# Mutating a minibinder against a RelE/ParE family toxin

A phenylalanine sits at the start of a helix on this target, a RelE/ParE family toxin from a bacterial type II toxin-antitoxin system. Arginines line the preceding helix, while acidic residues lie farther along its own.

Target sequence: MNGIVRRRASARRDLVMNARYFAREAGFTVANRFLDAVETTLDQLARQPGLGTRYELESDVVGELRVFPVTRFRKHLIFYRSIDGGIELVRVLHGAREIHPLLAKEFGIDDTVPDADE

Starting minibinder, 92 residues: DKLLEIYEEFKRAYEDLLKNNPEHEKKIRQIYNLFMIKVFILDDPDSYNPKKPYKFTDEDKKEFRSILSFRKKHPEIFSPFLKIFLEFLELQ

The predicted pose of the binder on its target:
Amino acid sequence: MNGIVRRRASARRDLVMNARYFAREAGFTVANRFLDAVETTLDQLARQPGLGTRYELESDVVGELRVFPVTRFRKHLIFYRSIDGGIELVRVLHGAREIHPLLAKEFGIDDTVPDADE
Amino acid sequence: DKLLEIYEEFKRAYEDLLKNNPEHEKKIRQIYNLFMIKVFILDDPDSYNPKKPYKFTDEDKKEFRSILSFRKKHPEIFSPFLKIFLEFLELQ
């Protein structure tokens, strides 16, 4: 049974910005391949939510946030968590970005100074 | 949010088309992504900024010709996306 994929508004905006980036830097065909690769990767994760590695934030409120690279675009990272019947896509971020502050903001965590268990 | 509503309309059309035309899944997804990219670009307030131009490569020309050829053979697959795109343009 195929799992569901719920997409946060922030993740959909990430897809907008990533698609624009590829259209500027590499053209429409590459932007299209990127969006296809994201959908392919999300289908895989919805079937096997445990494939991604846990990503640690300084708050237990988030639950089990996981990270997995976009197939064929492995510098882009899918941040997601399990939900009943599938996954929730949280963000799609380039690995060179300051990931931790963006995820903290996503979940409303005030952690401009990380805890020691970082 | 206008962009997110159009996104959901494209997604619904994609799912409907795939259900009724599973043999064309790759082409349906290609066309769906194309229209979404066109909307994303037209919604970009910097779309006409000469310091941030969008590329149009030789590979893009080849892919667009392939999609237009598919449209001639299967207009029923192409038309739902075009309808949503035209609705988006009216909202601009």

The binder's second helix lay across this site, with Ile37, Ile41, Phe56 and Phe64 gathered around the target's Phe28. Each mutant was built on, and compared with, the best design so far, called the template. All structures and outcomes were computed, and none was tested by experiment.

## Tyr54Glu, Lys55Arg and Thr57Leu

These loop mutations were predicted to weaken binding greatly, leaving no reliable pose. Tyr54 had rested against the target's Arg20, Ala23 and Arg24, and Lys55 had hydrogen-bonded to the target backbone at Ala23 and Glu25. Thr57 had made little contact. The loop's fit may have been disrupted, but no single mutation could be blamed.

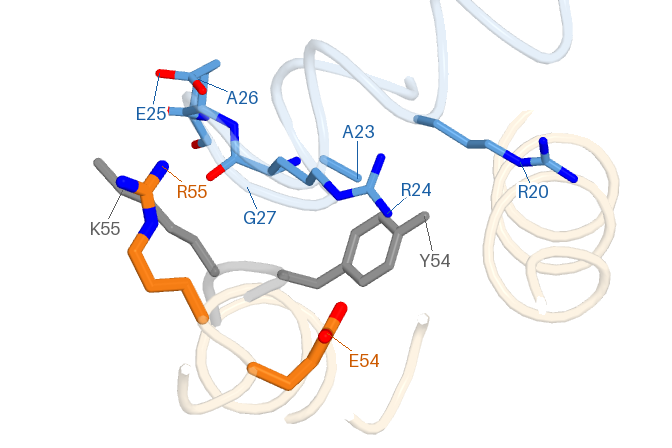
Lys55Arg and Tyr54Glu, laid onto the template's pose near the target's Arg20, Ala23, Arg24 and Glu25, with old side chains gray, new ones orange and target residues blue. Here and below, any dashes link polar atoms that lie close in one sampled model; a bond that most other predictions lack is treated as absent in the text.

## Asp44Trp and Glu63Ser

Predicted binding fell sharply, and the complex could not be modelled with confidence. Asp44 had formed a salt bridge with the target's Arg24, and Glu63 a hydrogen bond with its Thr29. A bulky, neutral tryptophan cannot pair charges with arginine, which may have contributed.

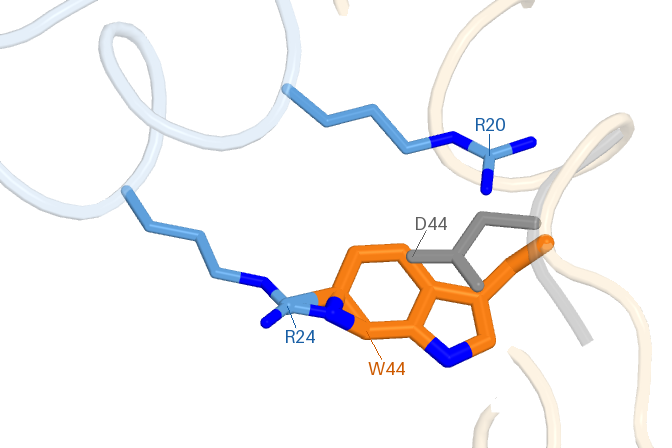
Asp44Trp beside the target's Arg20 and Arg24.

## Phe40Tyr

This mutation was predicted to strengthen binding, and the mutant became the template. Like phenylalanine, tyrosine packed against the target's Val16 and Ala19 and made a backbone hydrogen bond to its Arg20. The ring still covered this nonpolar patch, but the new hydroxyl found no evident partner, so the contacts did not explain the gain.

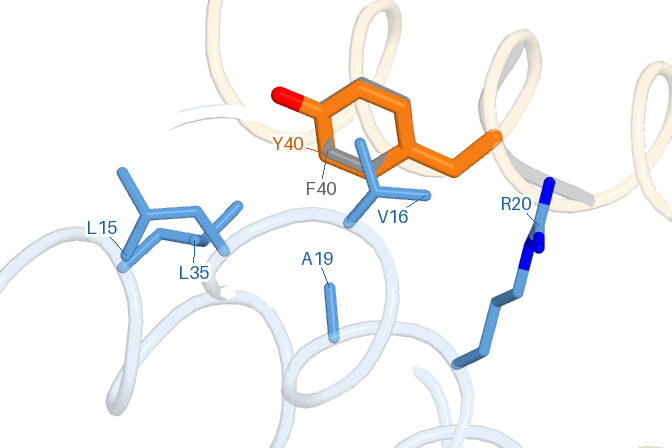
Phe40Tyr among the target's Val16, Ala19, Arg20 and Leu35.

## Tyr7Glu, Tyr54Leu and Leu91Lys

Together these were predicted to strengthen binding, and all three were carried forward. In the first helix, Tyr7 had only grazed the target's Val16, whereas Glu7 formed a salt bridge with its Arg12. Leu54 kept tyrosine's packing on the target's Arg24 but gave up its other contacts, while the binder's Ile41 moved onto the target's Arg20 and Ala23. Position 91 stayed off the interface. The new charge pair was a plausible, though untested, source of the gain.

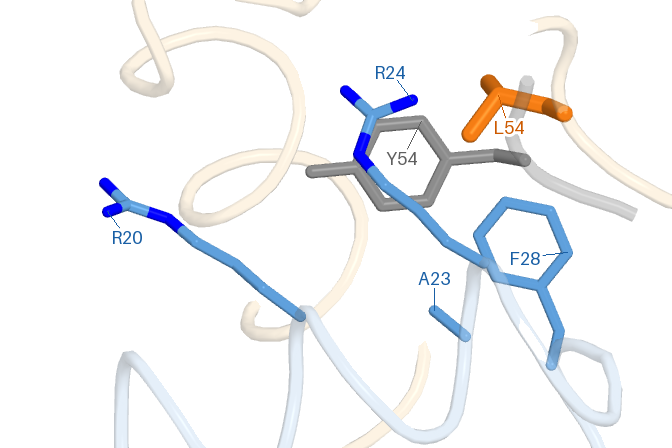
Tyr54Leu near the target's Arg20, Ala23, Arg24 and Phe28.

## Leu4Pro, Leu34Val and Tyr40Arg

A large predicted loss of binding followed, with no dependable pose. Leu4 had packed on the target's Arg12, and Leu34 had been marginal. Proline can distort a helix, and arginine at position 40 put a positive charge on a nonpolar patch beside the target's Arg20. Either could have been harmful.

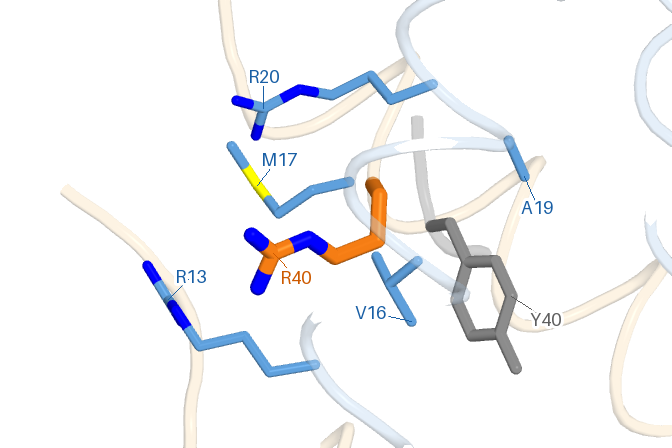
Tyr40Arg near the target's Arg13, Val16, Ala19 and Arg20.

## Asn33His and Glu63Leu

The pair was predicted to strengthen binding and entered the template. Asn33 had contacted the target's Asn32 and Leu35. Histidine reached farther along that helix, packing on Leu35, Asp36 and Glu39 and hydrogen-bonding to Glu39, which the binder's Tyr14 now also engaged. In the third helix, Leu63 packed on the target's Thr29, which Glu63 had by then only brushed. A hydrogen-bonding ring suits an acidic surface and leucine suits threonine's methyl group, so both may have helped.

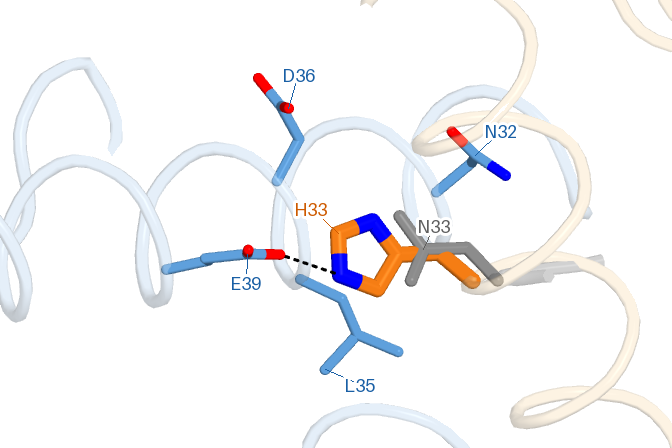
Asn33His facing the target's Asn32, Leu35, Asp36 and Glu39.

## Arg29Glu and Phe56Ile

This mutant was predicted to bind far more weakly. The binder's Arg29 had formed salt bridges with the target's Asp36 and Glu39 and a hydrogen bond with its Thr40. Glutamate instead placed a like charge near Asp36, and the binder's Tyr14 and His33 lost their hydrogen bonds to Glu39. Ile56 still packed on the target's Phe28, making charge reversal the likelier cause.

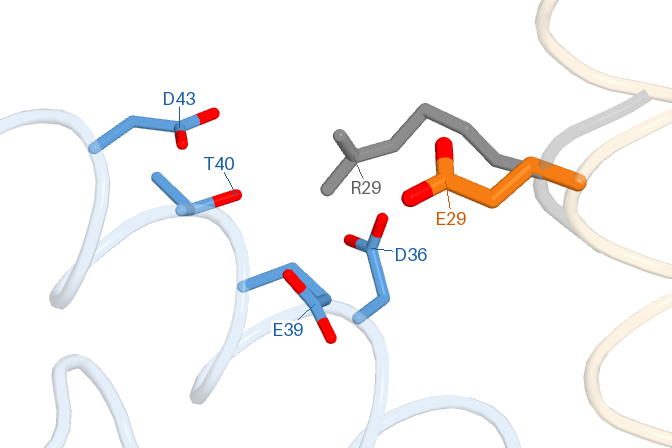
Arg29Glu opposite the target's Asp36, Glu39, Thr40 and Asp43.

## Arg29Gln

On its own, Arg29Gln was predicted to weaken binding. Glutamine hydrogen-bonded to the target's Asp36 but could form no salt bridge, and the hydrogen bonds to its Glu39 were lost again. Polarity alone apparently could not replace arginine's charge and reach.

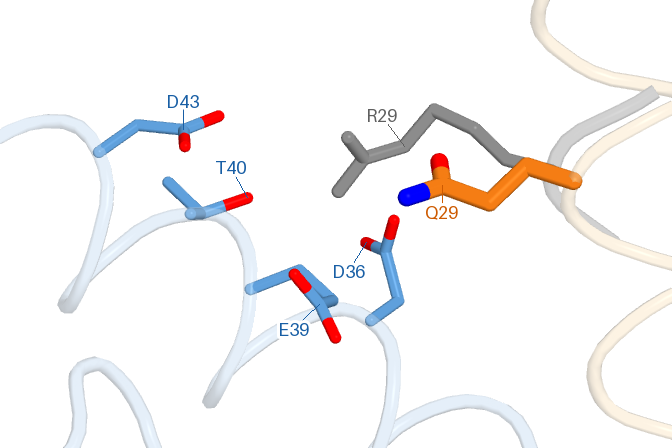
Arg29Gln near the target's Asp36, Glu39, Thr40 and Asp43.

## Lys11Asn, Lys52Pro and Leu63Glu

These mutations were predicted to weaken binding severely. Position 11 had no lasting target contact before or after. Proline, which lacks an amide hydrogen and stiffens a loop, lost Lys52's backbone hydrogen bond to the target's Arg24. Glu63 added a hydrogen bond to the target's Thr29, but that did not rescue the combination.

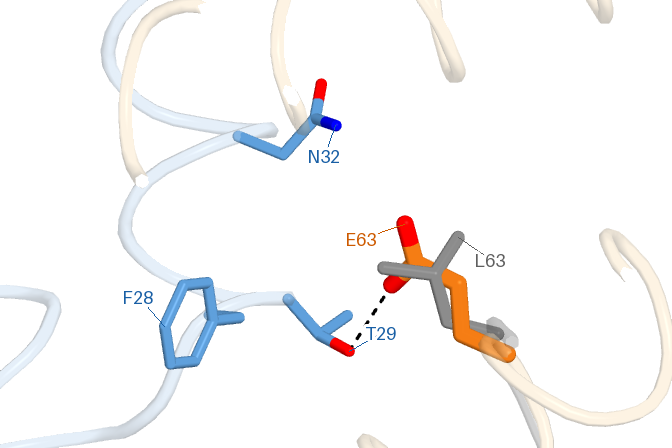
Leu63Glu beside the target's Phe28, Thr29 and Asn32.

## Arg29Lys, His33Gln and Asp46Ala

Predicted binding dropped steeply. Lys29 kept the salt bridge to the target's Asp36 but reached neither Glu39 nor Thr40. Gln33 contacted the target's Asn32 and Asp36, abandoning Leu35 and Glu39, while position 46 remained peripheral. Lysine lacks arginine's broad, branched tip, so keeping the charge may not have been enough, though it was not tested alone.

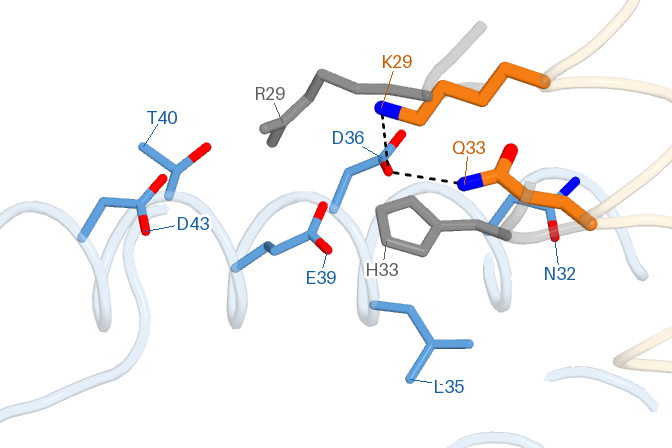
His33Gln and Arg29Lys along the target's Asn32, Leu35, Asp36, Glu39 and Thr40.

## Leu34Tyr

Leu34Tyr left predicted binding essentially unchanged and was not kept. Both side chains packed on the target's Phe28. The binder's Lys38 joined that packing, while its Leu63 lost contact with the target's Thr29. The position seemed to accommodate a ring without benefiting from it.

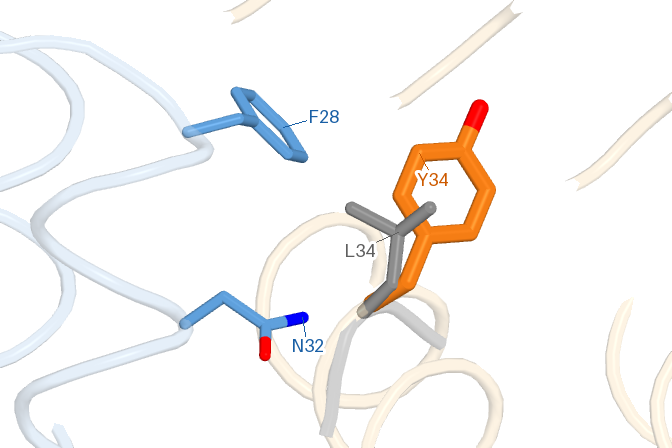
Leu34Tyr next to the target's Phe28 and Asn32.

## Arg29Leu and Asp60Leu

The two leucines were predicted to weaken binding drastically, and no credible pose emerged. Asp60 had hydrogen-bonded to the target's backbone at Phe28 and Thr29 and to the Thr29 side chain. Aspartate is well suited to capping the exposed amides at the start of a helix. Leucine could supply neither that cap nor Arg29's salt bridges.

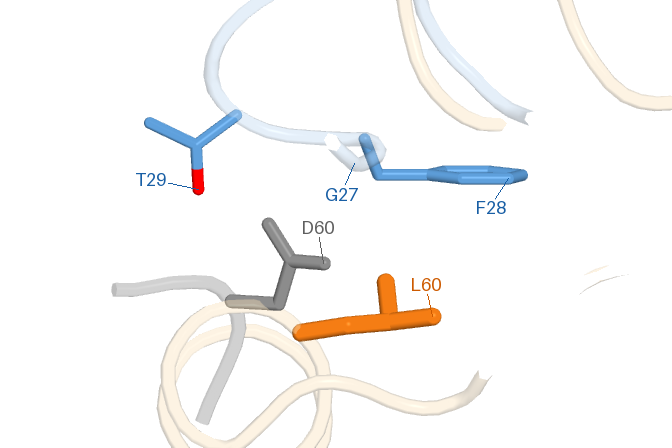
Asp60Leu at the target's Gly27, Phe28 and Thr29.

## Leu4His, Tyr32Trp and Asp43Asn

There was no appreciable change in predicted binding, so the template stayed. His4 added a hydrogen bond to leucine's packing on the target's Arg12. Trp32 reached the target's Glu39, which Tyr32 had not, and Asn43 replaced a salt bridge to the target's Arg20 with hydrogen bonds. Meanwhile, Glu39 lost its contacts with the binder's Tyr14 and its salt bridge with Arg29. Gains and losses may have cancelled.

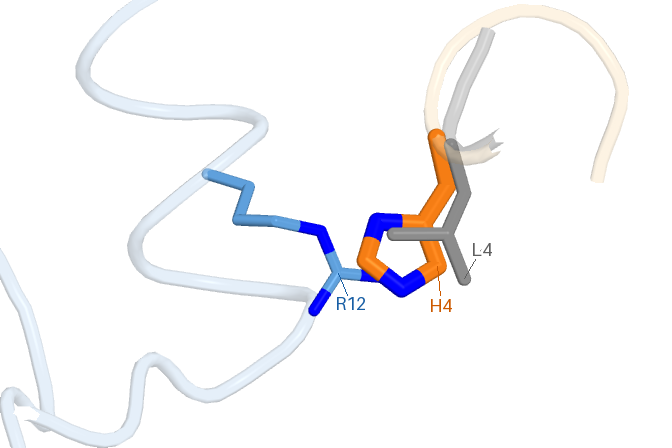
Leu4His against the target's Arg12.

## Gln30Leu and His33Asn

This combination was predicted to weaken binding. Leu30 packed on the target's Asn32, replacing Gln30's backbone hydrogen bond. Asn33 hydrogen-bonded to the target's Asn32 and Asp36 but no longer reached Glu39. That was consistent with an advantage for histidine, although the two mutations were not separated.

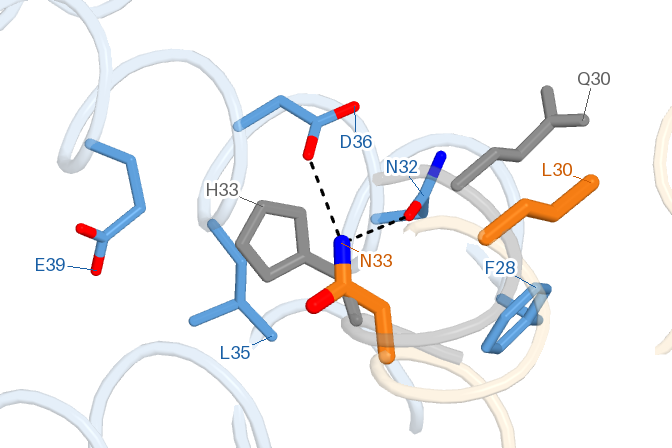
His33Asn and Gln30Leu near the target's Asn32, Leu35, Asp36 and Glu39.

## Gln30Asn, Leu34Phe and Leu63Gln

The result was much weaker predicted binding. Asn30 preserved the backbone hydrogen bond to the target's Asn32, and Phe34 still packed on its Phe28. Gln63 lost leucine's packing on the target's Thr29, and the binder's Tyr14 left the target's Glu39. Each of these contacts had disappeared in a neutral mutant, so they did not fully explain so large a drop.

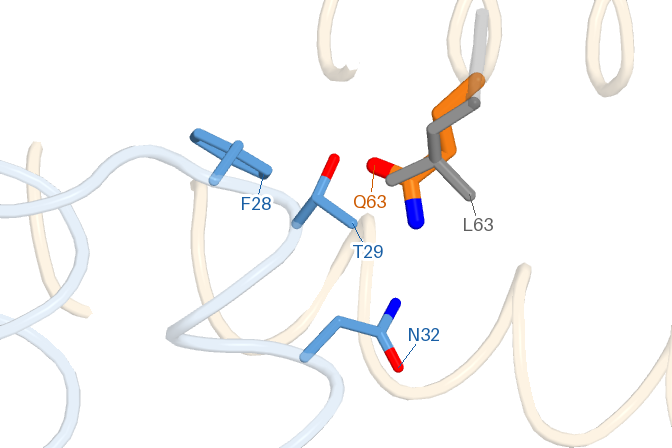
Leu63Gln near the target's Phe28, Thr29 and Asn32.

## Arg29Val

Valine here was predicted to weaken binding. Short and nonpolar, it scarcely reached the target's Asp36 and replaced none of arginine's bonds. The binder's Tyr14 and His33 also lost their hydrogen bonds to the target's Glu39. As with glutamine, this suggested that arginine helped hold its neighbours against the acidic patch.

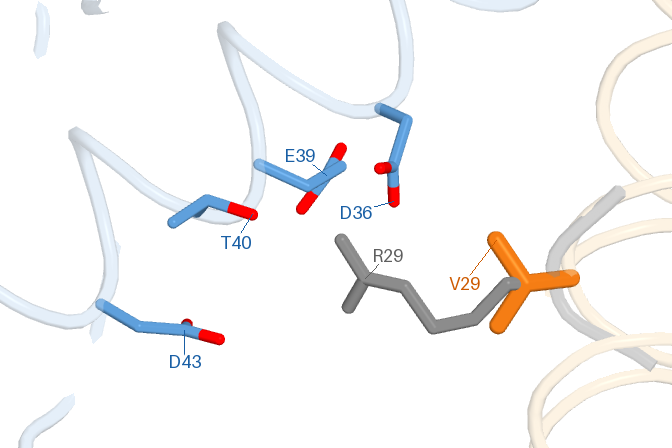
Arg29Val across from the target's Asp36, Glu39, Thr40 and Asp43.

## Tyr40Asp

This single mutation was predicted to weaken binding greatly, leaving the pose uncertain. Tyrosine had covered the target's Val16 and Ala19. A small, charged aspartate probably could not fill that space, and the target's nearby arginines evidently did not compensate.

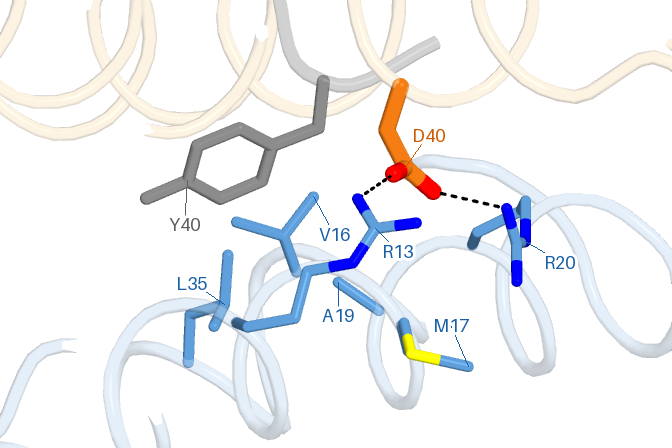
Tyr40Asp near the target's Arg13, Val16, Ala19 and Arg20.

## Leu3Gln, His33Trp and Lys55Tyr

Binding was predicted to be far weaker. Position 3 remained marginal. Trp33 retained packing on the target's Leu35 but lost Asp36 and Glu39, so a larger ring did not reproduce histidine's contacts. Tyr55 made no lasting contact, whereas lysine had packed on the target's Glu25 and Ala26 and hydrogen-bonded to the Glu25 backbone. The binder's Glu7 also lost its salt bridge with the target's Arg12.

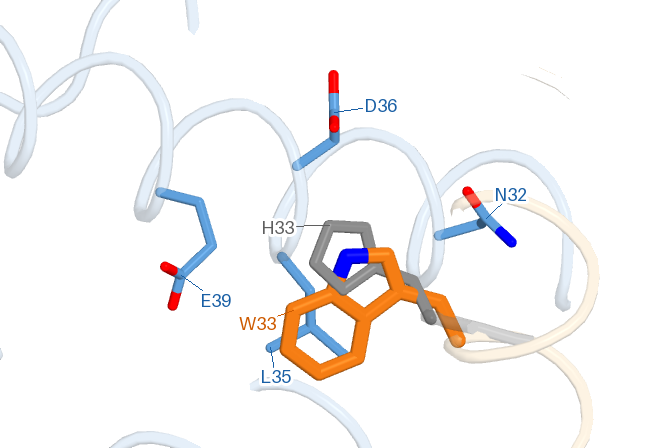
His33Trp near the target's Asn32, Leu35, Asp36 and Glu39.

## The final design and what the target wants

The best design carried Tyr7Glu, Asn33His, Phe40Tyr, Tyr54Leu, Glu63Leu and Leu91Lys. It had a confidently modelled interface and was predicted to bind far more strongly than the starting binder.

Final sequence: DKLLEIEEEFKRAYEDLLKNNPEHEKKIRQIYHLFMIKVYILDDPDSYNPKKPLKFTDEDKKLFRSILSFRKKHPEIFSPFLKIFLEFLEKQ

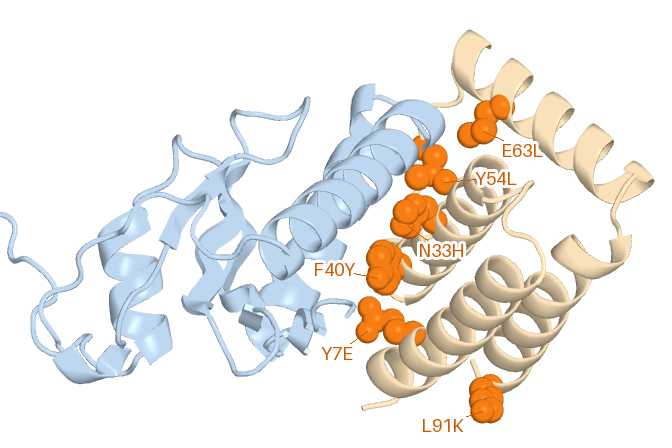
The final complex, with the target pale blue, the binder pale orange and side chains that differ from the start as orange spheres.

The predictions favored a nonpolar centre with charges matched around it. The binder's Leu34, Ile37, Ile41, Phe56 and Phe64 surrounded the target's Phe28. Binder position 40 did best with an aromatic ring, preferably tyrosine, over the target's Val16 and Ala19. Position 29 did best with arginine facing the target's Asp36 and Glu39. These two preferences were the clearest, because single mutations supported them.

Less direct evidence favored binder His33 beside the target's Glu39, Asp60 capping the target helix at Phe28 and Thr29, and Leu63 against that threonine. The target's Arg12, Arg20 and Arg24 were met by the binder's acidic Glu7, Asp43 and Asp44, although Asp43 was replaceable in one combination.

The predictions argued against a charge at binder position 40, any tested replacement for Arg29, and combinations that removed Asp44, Asp60 or the loop's hydrogen bonds from Lys52 and Lys55.